Biochemist: The target is the PDZ domain of mouse Regulator of G-protein signaling 3: QITIRRGKDGFGFTICCDSPVRVQAVDSGGPAERAGLQQLDTVLQLNERPVEHWKCVELAHEIRSCPSEIILLVWRVV

The starting antibody Fv, numbered sequentially along each chain, is: VH: QVQLVQSGAEVKKPGSSVKVSCKASGGTLKIYLISWVRQAPGQGLEYLGYIFINYGMTNYNEKFKGRVTITADKSTSTAYMELSSLRSEDTAVYYCARGDSENSGPKKPKFVWGQGTMVTVSS VL: DVVMTQSPLSLPVTLGQPASISCRSSQSLLLNDGNNVLNWFQQRPGQSPRRLIYKASNRDSGVPDRFSGSGSGTDFTLKISRVEAEDVGVYYCMQLFQSIPTFGQGTKLEIK

Backbone model:
Amino acid sequence: QITIRRGKDGFGFTICCDSPVRVQAVDSGGPAERAGLQQLDTVLQLNERPVEHWKCVELAHEIRSCPSEIILLVWRVV
Amino acid sequence: QVQLVQSGAEVKKPGSSVKVSCKASGGTLKIYLISWVRQAPGQGLEYLGYIFINYGMTNYNEKFKGRVTITADKSTSTAYMELSSLRSEDTAVYYCARGDSENSGPKKPKFVWGQGTMVTVSS
Amino acid sequence: DVVMTQSPLSLPVTLGQPASISCRSSQSLLLNDGNNVLNWFQQRPGQSPRRLIYKASNRDSGVPDRFSGSGSGTDFTLKISRVEAEDVGVYYCMQLFQSIPTFGQGTKLEIK
Repeated sequence: QITIRRGKDGFGFTICCDSPVRVQAVDSGGPAERAGLQQLDTVLQLNERPVEHWKCVELAHEIRSCPSEIILLVWRVV
Repeated sequence: QVQLVQSGAEVKKPGSSVKVSCKASGGTLKIYLISWVRQAPGQGLEYLGYIFINYGMTNYNEKFKGRVTITADKSTSTAYMELSSLRSEDTAVYYCARGDSENSGPKKPKFVWGQGTMVTVSS
Repeated sequence: DVVMTQSPLSLPVTLGQPASISCRSSQSLLLNDGNNVLNWFQQRPGQSPRRLIYKASNRDSGVPDRFSGSGSGTDFTLKISRVEAEDVGVYYCMQLFQSIPTFGQGTKLEIK
């Protein structure tokens, strides 16, 4: 699990609308990077809710609407 | 110790379907991904798709989209790959493989292959 | 799709001599953190594949240190410092940058 606190410019990452959804980019020096999020991480849960059946735009909207922090469960390719 | 055991060899006629199983045993994993890869005789490896067993999330190689279906039964830790509308060029050994996430814990992530399942399509 | 191109496709080597296998990708596999999402696999005759190298240069568990991986971006190399009889087989690179991985064509290593 990765806990990311909202900064002044959001959480500091973008998602790719692949199925499943993956992290496209992590802003250098931003909250997501400090929390350990990495490019190409597959998002499995947002705030303990599985995202399997969510549309990508719904996931993006939910992330943007969280006021202080989000908790992501991710799977990291190797 | 993780092991992947696949179902036995199959001989099929063109136009039919085949369903290969891959049972994961051993080890303690909360999240893992099962990949399906095939190898025609004397040829290289070709990736078919994958599933996150505990979440049912799948993705497929576009070449096989519409013909391949990957499913799982998480109660038995078993993944399945079904290929429909079989052709002679689908004759191959079909492998499942399991990779750990890099972020699964302090241990080095492991990558394990099943023993393979020969599928022969002949008229 | 990312195309992975290996060379040579056939590699006869004298026992005890070094071997080098090249893998080139049609797109960069380099992530922002400096890691490359490129794996190497070995398939001995009649066996399932086995992962040798992950992230371009990390040896998997149980892989002898005579195997090493290097390279970045689009050009990658697998080296065997001293080829042994058990190294006979086919070697594949695989990219994991796209959501669906792709393999190189394979390099068949044989003892002369």

Structural biologist: All structures and outcomes here are computed predictions, with no experiment to confirm them.

Biochemist: The first candidate has VH M to I at position 57 and VL L to V at position 96. What happens?

Structural biologist: VH M57 rests against target P20, L44 and E52, and VL L96 against target V77. The pair is predicted to be harmless, with no clear gain, so the starting design remains the template. Both replacements keep those contacts, plausibly because they stay hydrophobic.

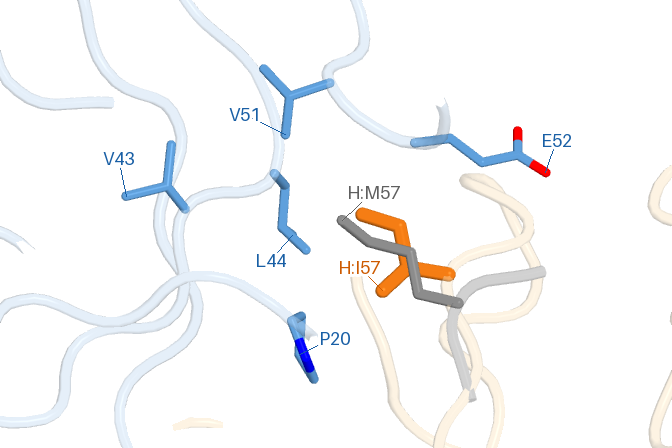
VH M to I at position 57, with the old side chain gray, the new one orange, and target residues including P20, L44 and E52 blue. The close-ups each come from a single predicted structure, whose polar contacts are dashed; the text goes by what most predictions agree on, which may be fewer bonds.

Biochemist: What about VH F to M at position 52 with VL L to D at position 96?

Structural biologist: VH F52 covers target T42, L44 and W75, while VL L96 meets target V77. This is predicted to be very harmful, and no reliable binding pose emerges. Losing the ring or placing a charge beside valine could be responsible.

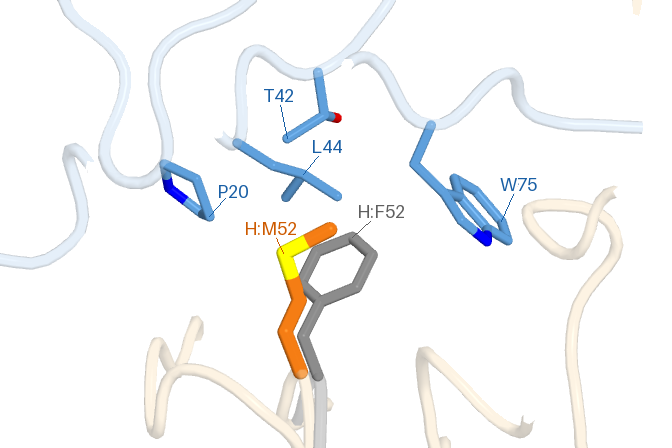
VH F to M at position 52, overlaid on the template's pose near target T42, L44 and W75.

Biochemist: And VH F to L at position 52 with VL L to E at position 96?

Structural biologist: The same contacts are at stake, and again the prediction is very harmful, leaving the pose uncertain. Both candidates remove a ring and add an acid, so the two effects cannot be separated.

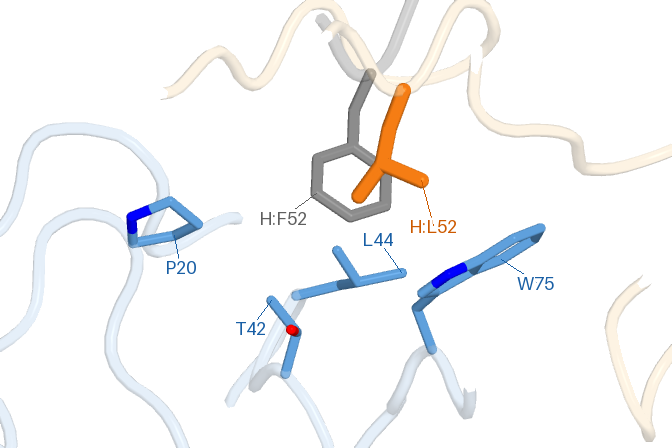
VH F to L at position 52, beside target T42, L44 and W75.

Biochemist: How does VH I to V at position 31 fare with VL D to N at position 33?

Structural biologist: VH I31 touches target L44 and L73; VL D33 only grazes target Q38. Predicted to be helpful, this pair becomes the template. VH V31 contacts target L44 and W75, and VL N33 hydrogen-bonds to target Q38. The amide's ability to donate a bond may matter, though either mutation could contribute.

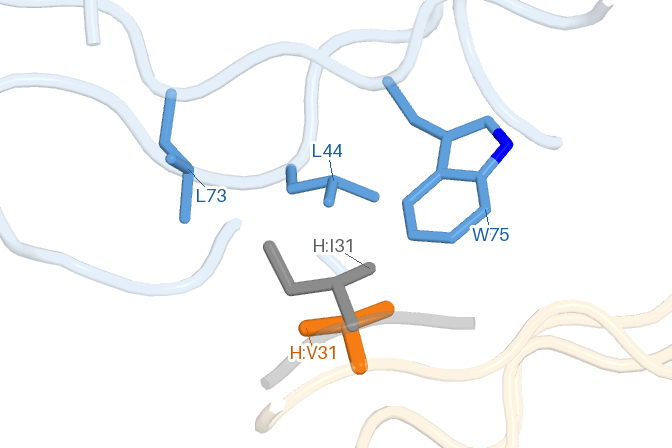
VH I to V at position 31, near target L44, L73 and W75.

Biochemist: What does VH L to Q at position 33 do?

Structural biologist: VH L33 lies against target W75. The mutation is predicted to be harmful. Glutamine still reaches that ring, but VH S101 and N103 lose hydrogen bonds to the target backbone, suggesting a disturbed CDR-H3 loop.

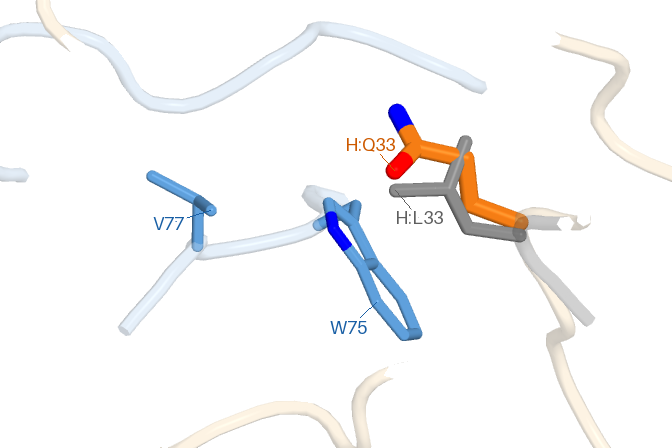
VH L to Q at position 33, with target W75 and V77.

Biochemist: Suppose VH takes N to H at position 59, E to Q at 102 and N to Q at 103?

Structural biologist: VH N59 skims target S19 and P20. VH E102 pairs backbones with target R76 and touches target V78, while VH N103 bonds to target V74's backbone. The set is predicted to be very harmful. Without a dependable pose, the cause is unclear.

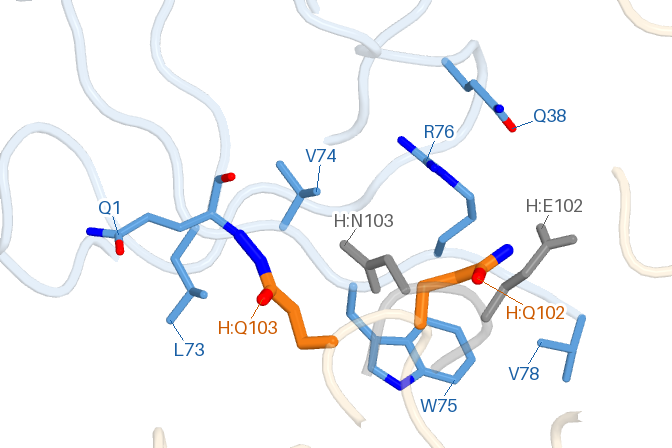
VH E to Q at position 102 and N to Q at 103, near target V74, R76 and V78.

Biochemist: What about VH M to Y at position 57, VH P to I at 109 and VL L to S at 31?

Structural biologist: VH M57 contacts target P20, L44 and E52; VH P109 meets target V78; VL L31 touches target Q39 and L40. This combination is also predicted to be very harmful, and the antibody cannot be placed confidently. Reshaping several nonpolar contacts together may spoil the fit.

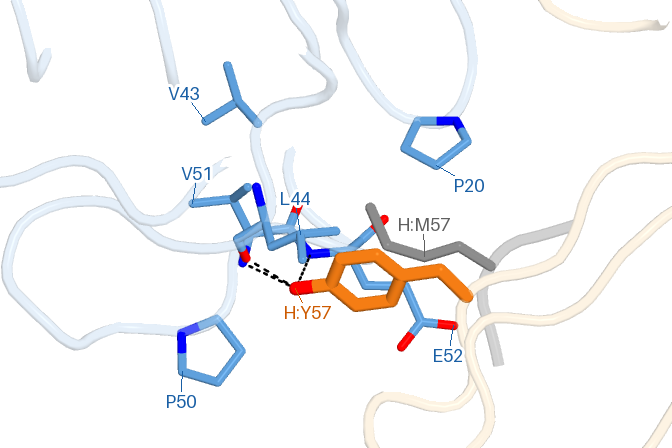
VH M to Y at position 57, beside target P20, L44 and E52.

Biochemist: And VH V to A at position 31, VH N to Q at 103 and VL N to L at 33?

Structural biologist: VH V31 touches target L44 and W75, while the asparagines hydrogen-bond to target V74 and Q38, respectively. The predicted effect is very harmful, with no trustworthy pose. Alanine offers less surface and leucine's side chain cannot hydrogen-bond, but no single cause is isolated.

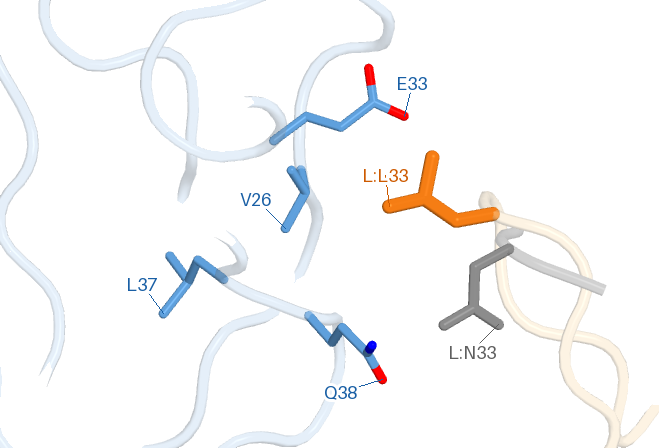
VL N to L at position 33, near target L37 and Q38.

Biochemist: What if VH has V to I at position 31, M to W at 57 and G to W at 99?

Structural biologist: VH V31 meets target L44 and W75, VH M57 meets target P20, L44 and E52, and VH G99 brushes target W75. Together the mutations are predicted to be harmful. The tryptophans add hydrogen bonds to target E52 and W75, but VH positions 50 and 57 lose target P20, and VL R51 loses its bond to target V78. The bulk may displace neighbours.

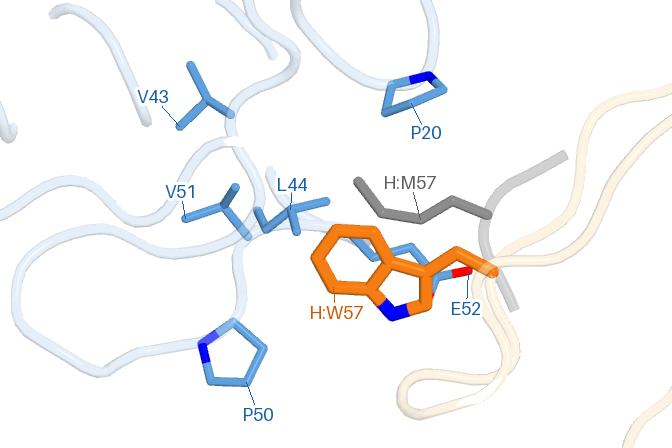
VH M to W at position 57, among target P20, L44, V51 and E52.

Biochemist: How about VH L to S at position 29, L to Q at 33 and Y to F at 55?

Structural biologist: VH L29 has no consistent target contact, and VH L33 touches target W75. VH Y55 contacts target L44, P50 and E52 and hydrogen-bonds to target Q45. This candidate is predicted to be helpful and becomes the template. VH F55 lies against target L44, Q45 and L73, VH Q33 keeps target W75, and VH G99's backbone bonds to that tryptophan. Since the glutamine alone is unfavorable in the earlier template, the gain probably depends on one or both accompanying mutations.

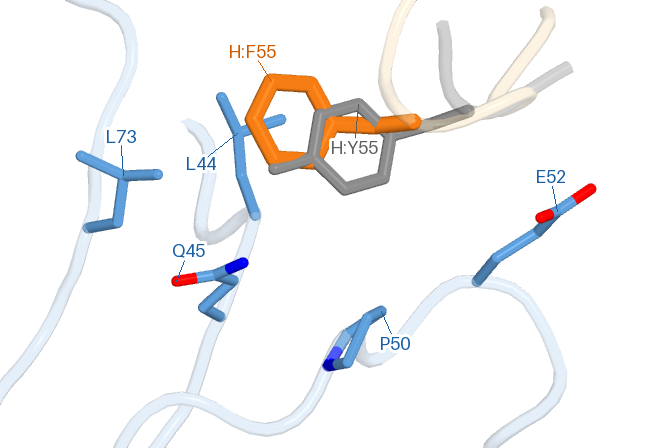
VH Y to F at position 55, near target L44, Q45 and L73.

Biochemist: What follows from VL F to N at position 97?

Structural biologist: VL F97 bonds through its backbone to target R22. The change is predicted to be harmful. That bond survives, so the contacts do not explain the loss.

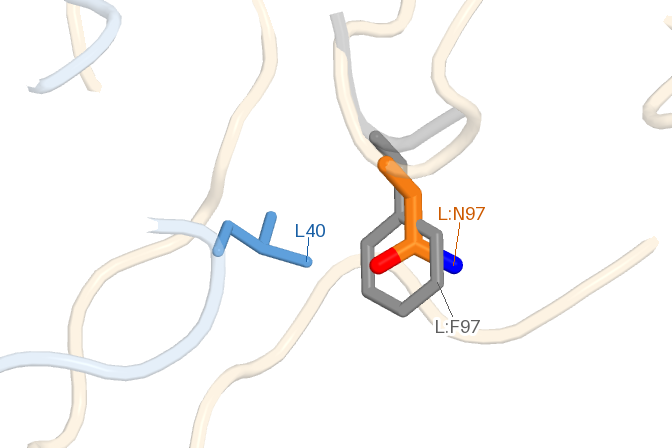
VL F to N at position 97, with target L40.

Biochemist: And VL L to V at position 96 by itself?

Structural biologist: VL L96 sits against target V77. Here the mutation is predicted to be helpful and joins the template. Valine keeps that contact, while target V78 gains contact with VL K55 and loses a bond to VL N39. A shorter side chain may let the target's tail resettle. The first candidate's neutral result involves another template and an extra mutation.

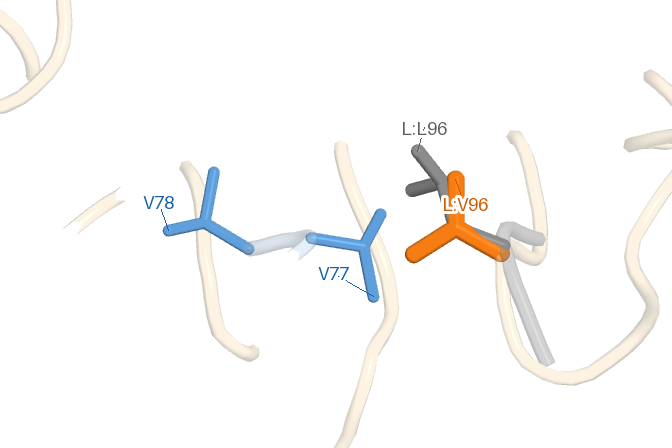
VL L to V at position 96, beside target V77 and V78.

Biochemist: What about VH F to Y at position 55, VH S to K at 101 and VL F to L at 97?

Structural biologist: VH F55 touches target L44, Q45 and L73. VH S101 meets target W75 and bonds to target R76's backbone, and VL F97 bonds to target R22. The trio is predicted to be very harmful, leaving the pose unresolved. Lysine may not fit serine's space, though the other mutations could share the blame.

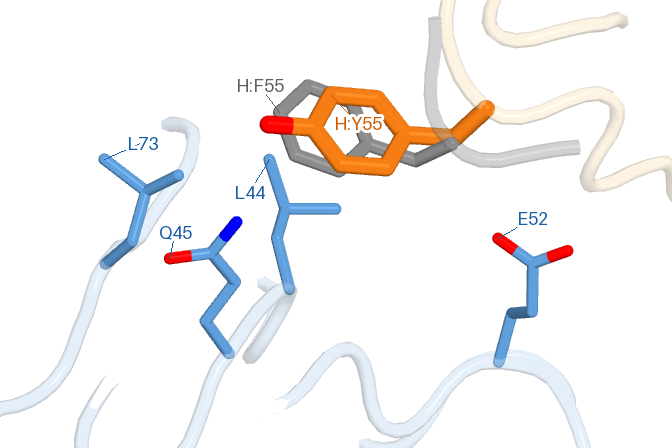
VH F to Y at position 55, near target L44, Q45, E52 and L73.

Biochemist: And VH S to T at position 101 with E to R at 102?

Structural biologist: Both original residues bond to target R76's backbone, between contacts with target W75 and V78. The prediction is very harmful, with no credible pose. Threonine's branch might crowd the backbone, or arginine might repel target R76.

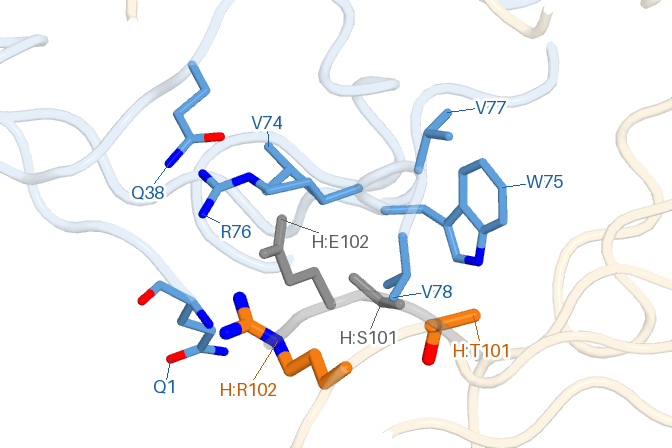
VH S to T at position 101 and E to R at 102, near target W75, R76 and V78.

Biochemist: What happens with VH F to Y at position 55, G to Q at 99 and K to P at 107?

Structural biologist: VH F55 contacts target L44, Q45 and L73, VH G99 bonds to target W75, and VH K107 has no regular target partner. These mutations are predicted to be harmless, and the template stays. Tyrosine keeps the ring's contacts, while glutamine retains the backbone bond and leans on target W75, suggesting both fit.

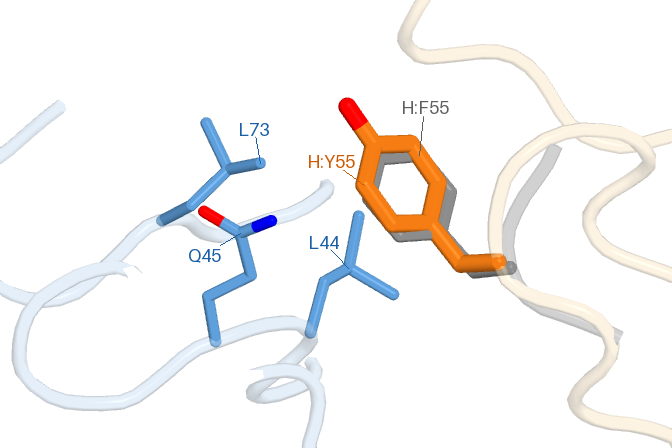
VH F to Y at position 55, beside target L44, Q45 and L73.

Biochemist: Which candidate ranks best overall?

Structural biologist: The current template, predicted to be far better than the start. It carries VH S29, V31, Q33 and F55, plus VL N33 and V96: VH: QVQLVQSGAEVKKPGSSVKVSCKASGGTSKVYQISWVRQAPGQGLEYLGYIFINFGMTNYNEKFKGRVTITADKSTSTAYMELSSLRSEDTAVYYCARGDSENSGPKKPKFVWGQGTMVTVSS VL: DVVMTQSPLSLPVTLGQPASISCRSSQSLLLNNGNNVLNWFQQRPGQSPRRLIYKASNRDSGVPDRFSGSGSGTDFTLKISRVEAEDVGVYYCMQVFQSIPTFGQGTKLEIK

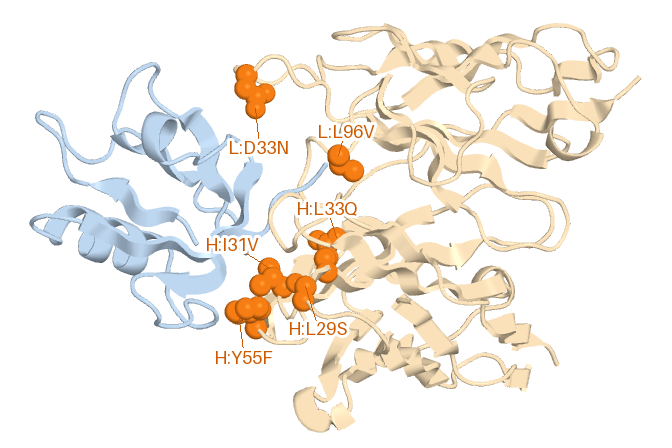
The final complex, with the target pale blue, the binder pale orange and side chains differing from the start as orange spheres.

Biochemist: What does this target want from a binder?

Structural biologist: The predictions favor hydrophobic cover over target L44, L73 and W75, supplied by VH V31, F52, M57 and an aromatic ring at VH position 55. Along target W75 to V78, they favor backbone hydrogen bonding from VH positions 99, 101 and 102, with a compact valine at VL position 96. They also favor keeping VL F97, and the best candidate offers target Q38 an amide at VL position 33.

They disfavor combinations that remove the VH F52 ring while making VL position 96 acidic, put bulky aromatics at VH position 57, or alter VH S101, E102 or N103. Those warnings come from grouped mutations, so each individual cost remains uncertain.